Mutating a minibinder against a DUF1330 protein

The target is a DUF1330 domain-containing protein from Alphaproteobacteria: MPAYMIVTVRVHDRERFLEVYGKPTAALIQRYGGRYLVRGPGCESYEGPRASGLAAVVSEWPSKAAIEAFWNSPDYQVLKAARQGLAEADVQVLEVP

The starting minibinder is: GKKILKLIKDGKEYKLTFDEDEKLTYDQIEDWIVWSLPNALVVTSLKKGKLIYYVTIDGKKFVSTVDEDEFFSLEKLNSFFKDDPNIKFILEFD

Here is the predicted structure of the unmutated complex.
């Protein structure tokens, strides 16, 4: 059953973030079976603590297990560490039963 | 060596560097576009075995249709944005 990774992110250094994280992470997501559905800046806050202007990423995966394999992979953990200081992310997963 | 894919938009250059033997998919290219440009959004759909990219850049809309896992070609990439003369892609060797 499909699962979704839902990300909001504030990027401090766009060029560095894309170089060290964005490009390699997109390739890794594809390798683990993920597919992007929505990508872009410009979230508008209607309610809650998040400011306007965050970027959003929604990806679809064949299962939550696929997301977990990606998230826990050694390759992703290196990339996750590399983005520290470059961006602040909230990452949530929604599994379709 | 390396290759450099350049996006030229409104007189500004954005670069994606990759190895000579590396093959990039359109999804990787769309990812690079959306994070390089300040006002870009990409929505992706899979229909009838095709990936459809709905791209918005500065309020203008572009639609790209490719096969799953298709590697990009410069000619096809430029064709997706042909309606905006201020958007051009160039491929160079480093």
């Amino acid at each position: 059953m499909p699962a979704y990774m839902i990300v909001t992110v504030r990027v401090h250094d766009r060029e560095r973030f894309l170089e060290v994280y964005g490009k390699p992470t997109a390739a890794l997501i594809q390798r683990y079976g993920g597919r992007y559905l929505v990508r872009g800046p410009g979230c508008e806050s209607y309610e809650g603590p998040r400011a306007s202007g965050l970027a959003a990423v929604v990806s679809e995966w064949p299962s939550k297990a696929a997301i977990e394999a990606f998230w826990n992979s050694p390759d992703y953990q290196v990339l996750k560490a590399a983005r520290q200081g470059l961006a602040e992310a909230d990452v949530q997963v929604l599994e379709v039963p | 060596g390396k290759k450099i894919l350049k996006l030229i938009k409104d007189g500004k250059e954005y670069k994606l560097t990759f190895d000579e033997d590396e093959k990039l998919t359109y999804d990787q290219i769309e990812d690079w576009i959306v994070w390089s440009l300040p006002n870009a959004l990409v929505v992706t759909s899979l229909k009838k075995g095709k990936l459809i990219y709905y791209v918005t850049i500065d309020g203008k809309k572009f639609v790209s249709t490719v096969d799953e896992d298709e590697f990009f070609s410069l000619e096809k990439l430029n064709s997706f944005f042909k309606d905006d003369p201020n958007i051009k892609f160039i491929l160079e060797f480093d």

Every structure and every change in binding here is computed rather than measured.

Step 1. If the binder takes D31->W and Y53->M, it is predicted to bind far less strongly. In its first helix, D31 forms a salt bridge with target R39, which Y53 in strand 4 only grazes. Tryptophan cannot keep that charge pairing, but the variant has no reliable pose, so neither mutation can be singled out. The start remains the working design.

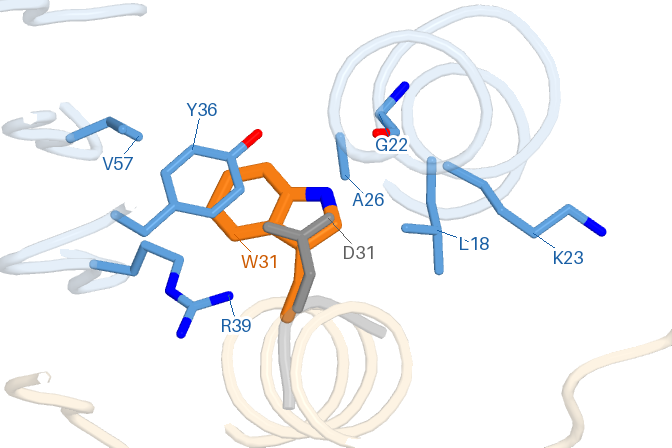
D31->W near target L18, Y36 and R39, with the old side chain gray, the new one orange and target residues blue. These views use one predicted model apiece and draw its polar contacts as dashes; the text follows the consensus of the predictions, so the two can differ.

Step 2. With V34->D and T44->M installed, the binder is expected to prove far inferior. Helix residue V34 rests against target R39, while T44 in strand 3 pairs its backbone with target L37. Afterwards the binder shifts: D34 bonds through its backbone to target R14, and M44 pairs with R39 instead. The longer methionine may disturb the strand alignment. Both mutations are dropped.

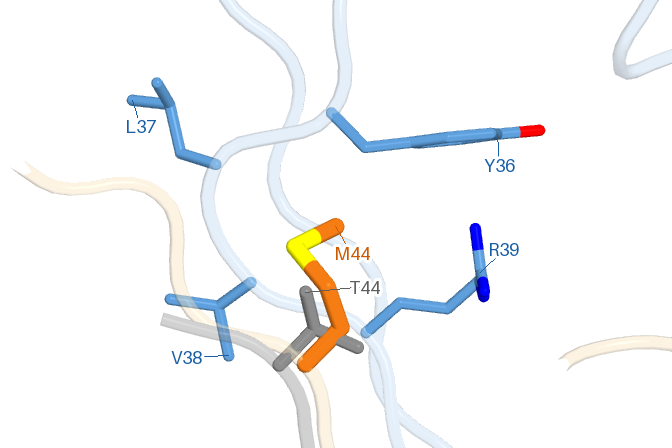
T44->M beside target Y36 to R39, with the old binder laid onto the new pose.

Step 3. Swapped into the working design, L16->G and L41->E impair predicted binding. In strand 2, glycine gives up leucine's packing against target K23 and probably loosens the strand. Binder position 41 only skims the target either way, while binder W35 loses its hold on target R39, G40 and V57. Neither mutation stays.

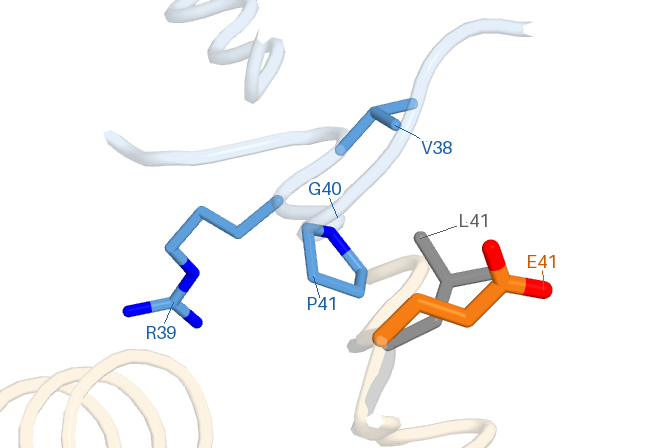
L41->E near target V38, R39, G40 and P41.

Step 4. What A40->L and D69->E do to modelled binding is weaken it greatly. Leucine in strand 3 engages target P41 no better than alanine does. In a binder loop, D69 hydrogen-bonds to target Q30, but the longer glutamate finds no steady partner, suggesting that reach matters here. The pair is discarded.

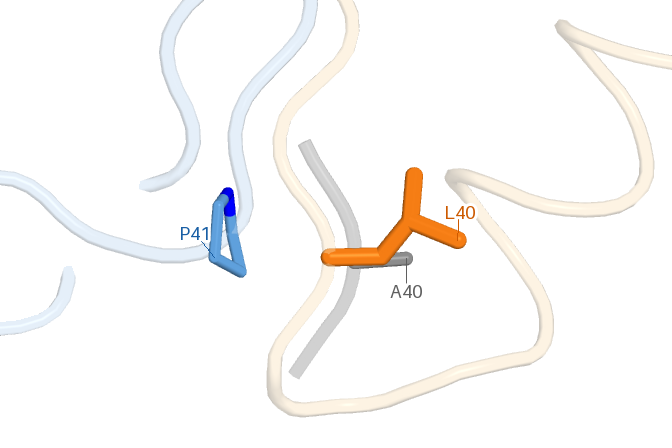
A40->L beside target P41.

Step 5. For W32->F and A40->V, the computed effect on binding is favorable. Helix residue W32 has no lasting contact, whereas F32 lies against target L18, and V40 now packs against target P41. Valine suits strands, and its compact branch may fit where leucine does not. Either new hydrophobic contact could explain the gain, and both mutations enter the working design.

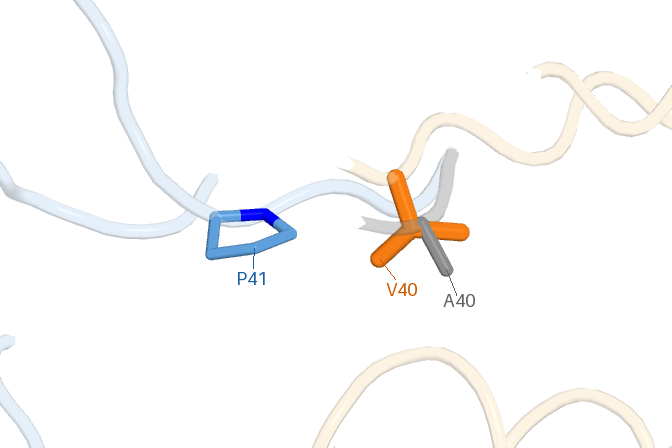
A40->V beside target P41.

Step 6. Once T17->R and V34->D are in the sequence, predicted affinity is much lower. Binder position 17 keeps its backbone bond to target K23 and adds one to E19. D34 still touches target R39 and bonds to the backbone of G40, while binder L37 loses its bond to target R14. The added bonds may not repay the cost of stripping water from aspartate. Neither mutation is kept.

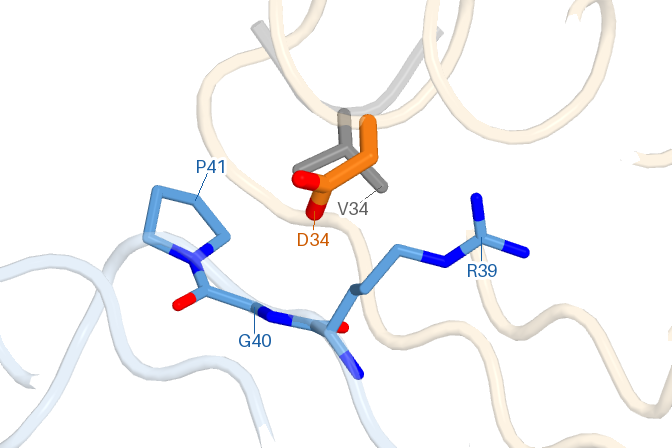
V34->D near target R39, G40 and P41.

Step 7. If the binder takes L16->Y and D31->Y, it is expected to bind less strongly. Y16 leans on target K23 instead of L18, and Y31 trades the R39 salt bridge for packing against target L18, G22 and Y36. Binder E22 and Q28 lose their bonds to K23, and F32 leaves L18, so the rings may crowd their neighbors. The working design stands.

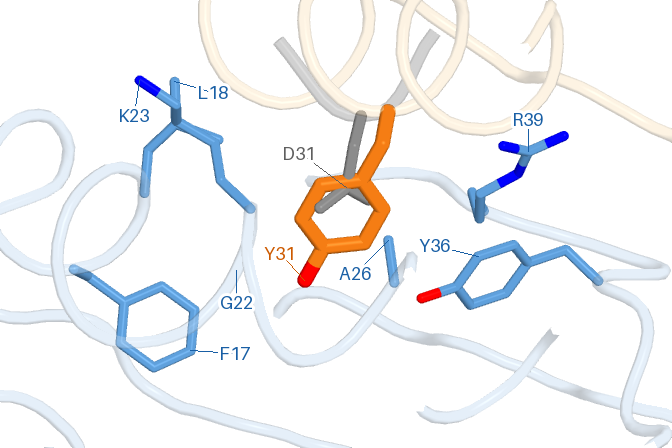
D31->Y among target L18, G22, Y36 and R39.

Step 8. With L24->E and P38->V installed, the binder is modelled as far inferior. Both sit in binder loops, L24 against target K23 and P38 just reaching target R14 and P41. Glutamate might seem a good partner for lysine, but no dependable pose emerges. Lost leucine packing or lost proline rigidity could be responsible, and both mutations are set aside.

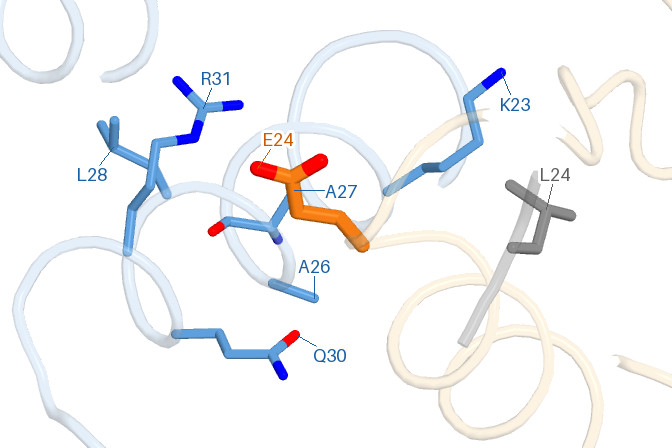
L24->E near target K23, A27 and Q30, with the variant laid onto the earlier design's pose.

Step 9. Swapped into the working design, T17->P and D31->M boost predicted binding. P17 retains the backbone bond to target K23, presumably through its carbonyl, since proline has no amide hydrogen. M31 gives up the salt bridge but nestles among target L18, G22, Y36 and R39. Flexible methionine may fit this space better than rigid tyrosine or tryptophan, though each comes with a different partner mutation. Both are carried forward.

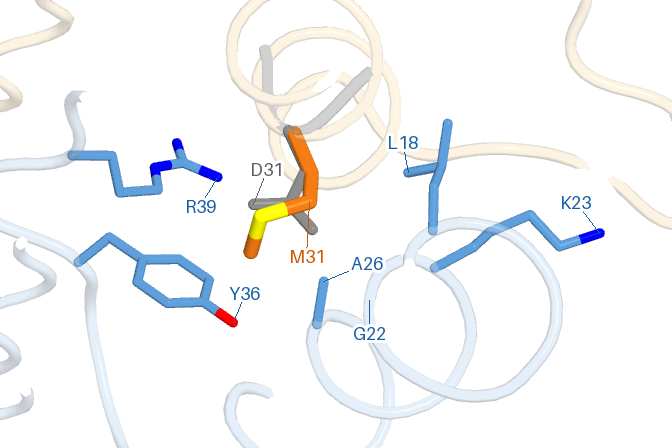
D31->M among target L18, G22, Y36 and R39.

Step 10. What S36->N and V43->A do to computed binding is weaken it sharply. Binder helix position 36 moves from brushing target R14 to brushing L18, and position 43 remains marginal beside target L37. These contacts do not explain the loss, although alanine generally supports a strand less well than valine. The pair is dropped.

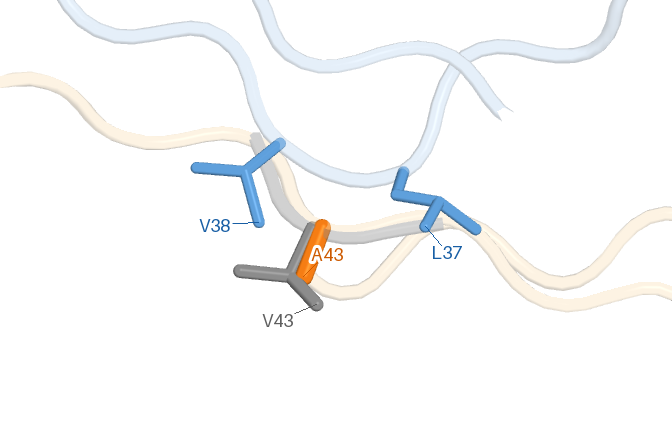
V43->A beside target L37 and V38.

Step 11. For L16->F and V42->N, the predicted effect is strongly unfavorable. Binder L16 lies against target L18 and K23, while V42 pairs backbones with target R39. The variant cannot be placed with confidence. Asparagine, a poor strand former, may undermine that pairing, or phenylalanine may be too bulky. Neither stays.

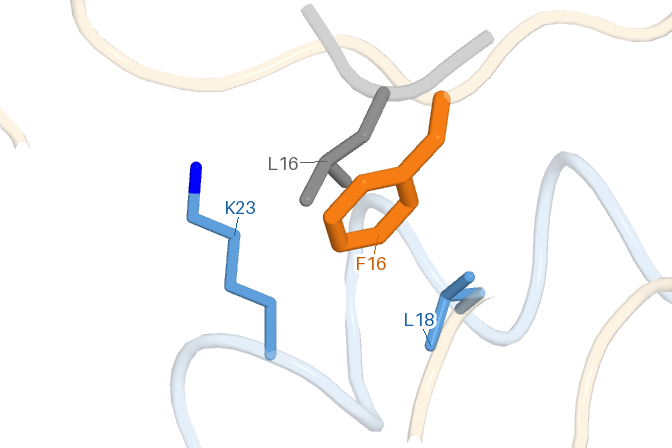
L16->F beside target L18 and K23.

Step 12. Once S36->N and L37->Y are in the binder, expected affinity is far lower. N36 again grazes target L18, and loop residue Y37 keeps only a faint touch on target P41, leaving the loss unexplained by contacts. N36 is shared with step 10, which makes it suspect without isolating it. The working design is unchanged.

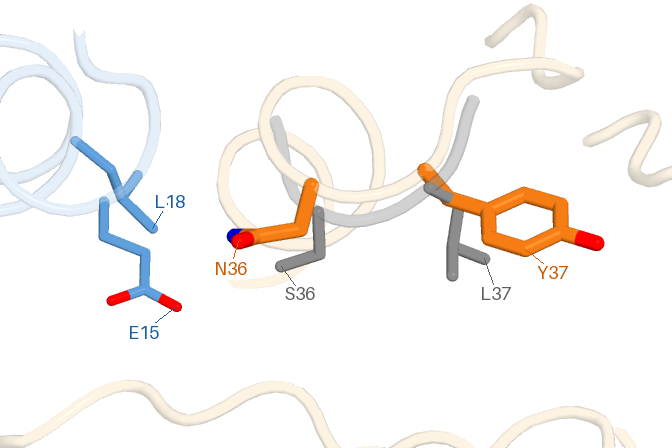
L37->Y and S36->N near target E15 and L18.

Step 13. If the binder takes W35->F and V43->I, it is predicted to bind more strongly. F35 keeps tryptophan's contacts with target V9, V11, F17 and A55, giving up L18, so a smaller ring seems sufficient for this hydrophobic pocket. I43, one carbon larger than valine, now packs against target V38. The backbones of binder S36 and E68 also gain bonds to target R14 and Q30, respectively. Both mutations join the working design.

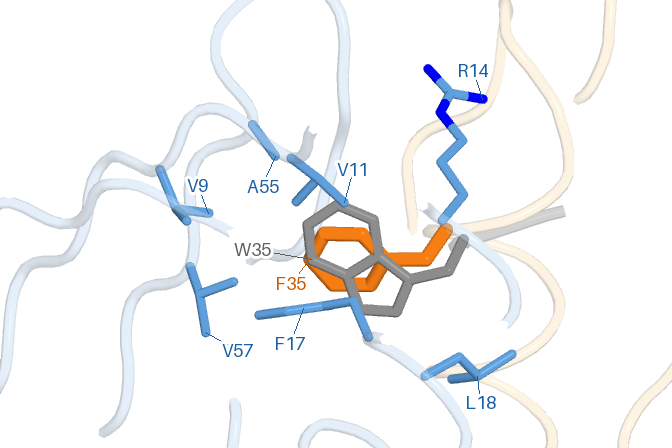
W35->F among target V9, V11, F17 and A55.

Step 14. With D27->F and F35->Y installed, the binder is computed to be far inferior. Helix residue D27 holds target R39 through a salt bridge and a backbone bond. F27 loses both, despite spreading over target A26, I29, Q30, R35 and Y36. Y35 loses target V9 and A55, perhaps because its hydroxyl suits the nonpolar pocket poorly. Both are discarded.

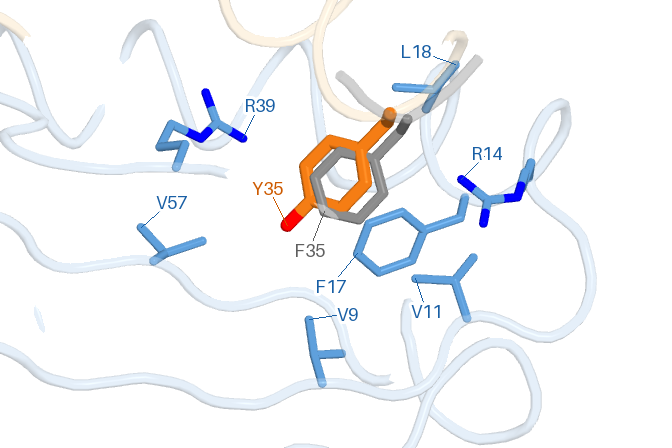
F35->Y among target V9, V11, R14, F17 and L18.

Step 15. Swapped into the working design, D27->E and T44->I severely impair modelled binding. No trustworthy pose results, so the cause is uncertain. Glutamate keeps the charge but may overshoot the position from which D27 meets target R39, while isoleucine replaces a hydroxyl with nonpolar bulk where the binder pairs with target L37. Neither is kept.

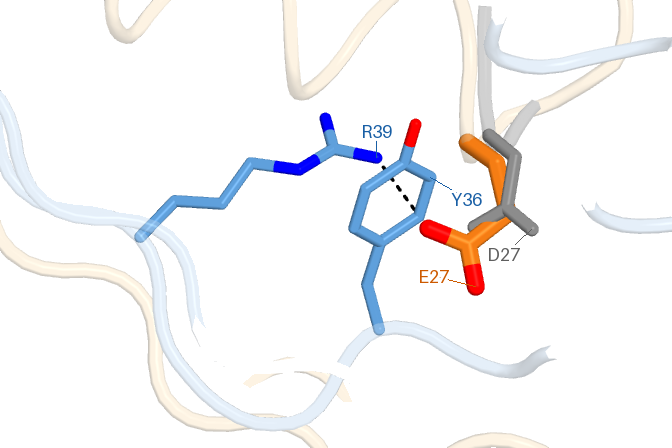
D27->E beside target Y36 and R39.

Step 16. What V34->Q and I43->Y do to predicted binding is weaken it greatly. Q34 keeps valine's packing and adds bonds to the backbones of target G40 and A56, and Y43 still meets target V38. However, binder M31 loses target R39, and E68 loses its bond to target Q30. As with aspartate, burying a polar group at 34 may cost more than it returns, though tyrosine's bulk could also matter. Both are dropped.

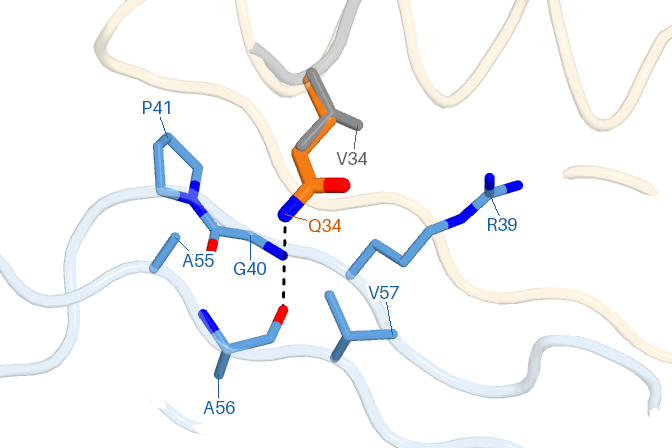
V34->Q near target R39, G40 and A56.

The best design comes from step 13 and is predicted to bind far better than the start. It carries T17->P, D31->M, W32->F, W35->F, A40->V and V43->I: GKKILKLIKDGKEYKLPFDEDEKLTYDQIEMFIVFSLPNVLVITSLKKGKLIYYVTIDGKKFVSTVDEDEFFSLEKLNSFFKDDPNIKFILEFD

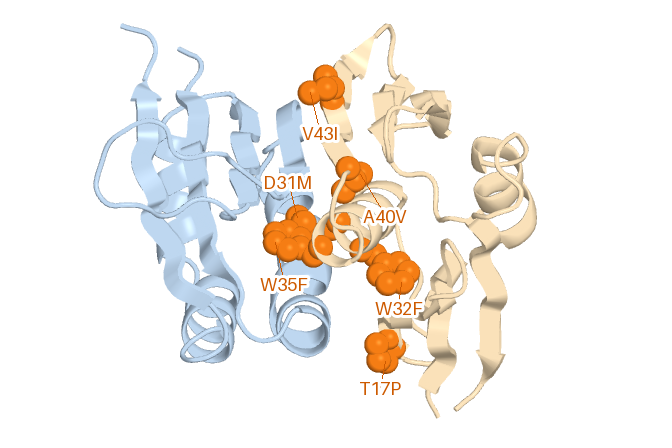
The final complex, with the target pale blue, the binder pale orange and side chains that differ from the start as orange spheres.

Against this target, the predictions favor a binder strand that pairs with target L37 and R39 through the backbones of T44 and V42, flanked by compact branched residues: V40 against target P41 and I43 against target V38. On the binder helix, they favor aspartate at 27 for target R39, flexible methionine at 31, small nonpolar valine at 34, and phenylalanines at 32 for target L18 and at 35 for the pocket of V9, V11, F17 and A55. Binder L16, P17, E22, L24 and Q28 surround target K23, while E68 and D69 bond to target Q30.

Because the mutations come in pairs, each preference is an inference. The predictions disfavor polar residues at binder position 34, large rings at 16 or 31, glycine at 16, tyrosine at 35, asparagine at 36 or 42, and replacing D27 or T44, even where a substitution adds contacts.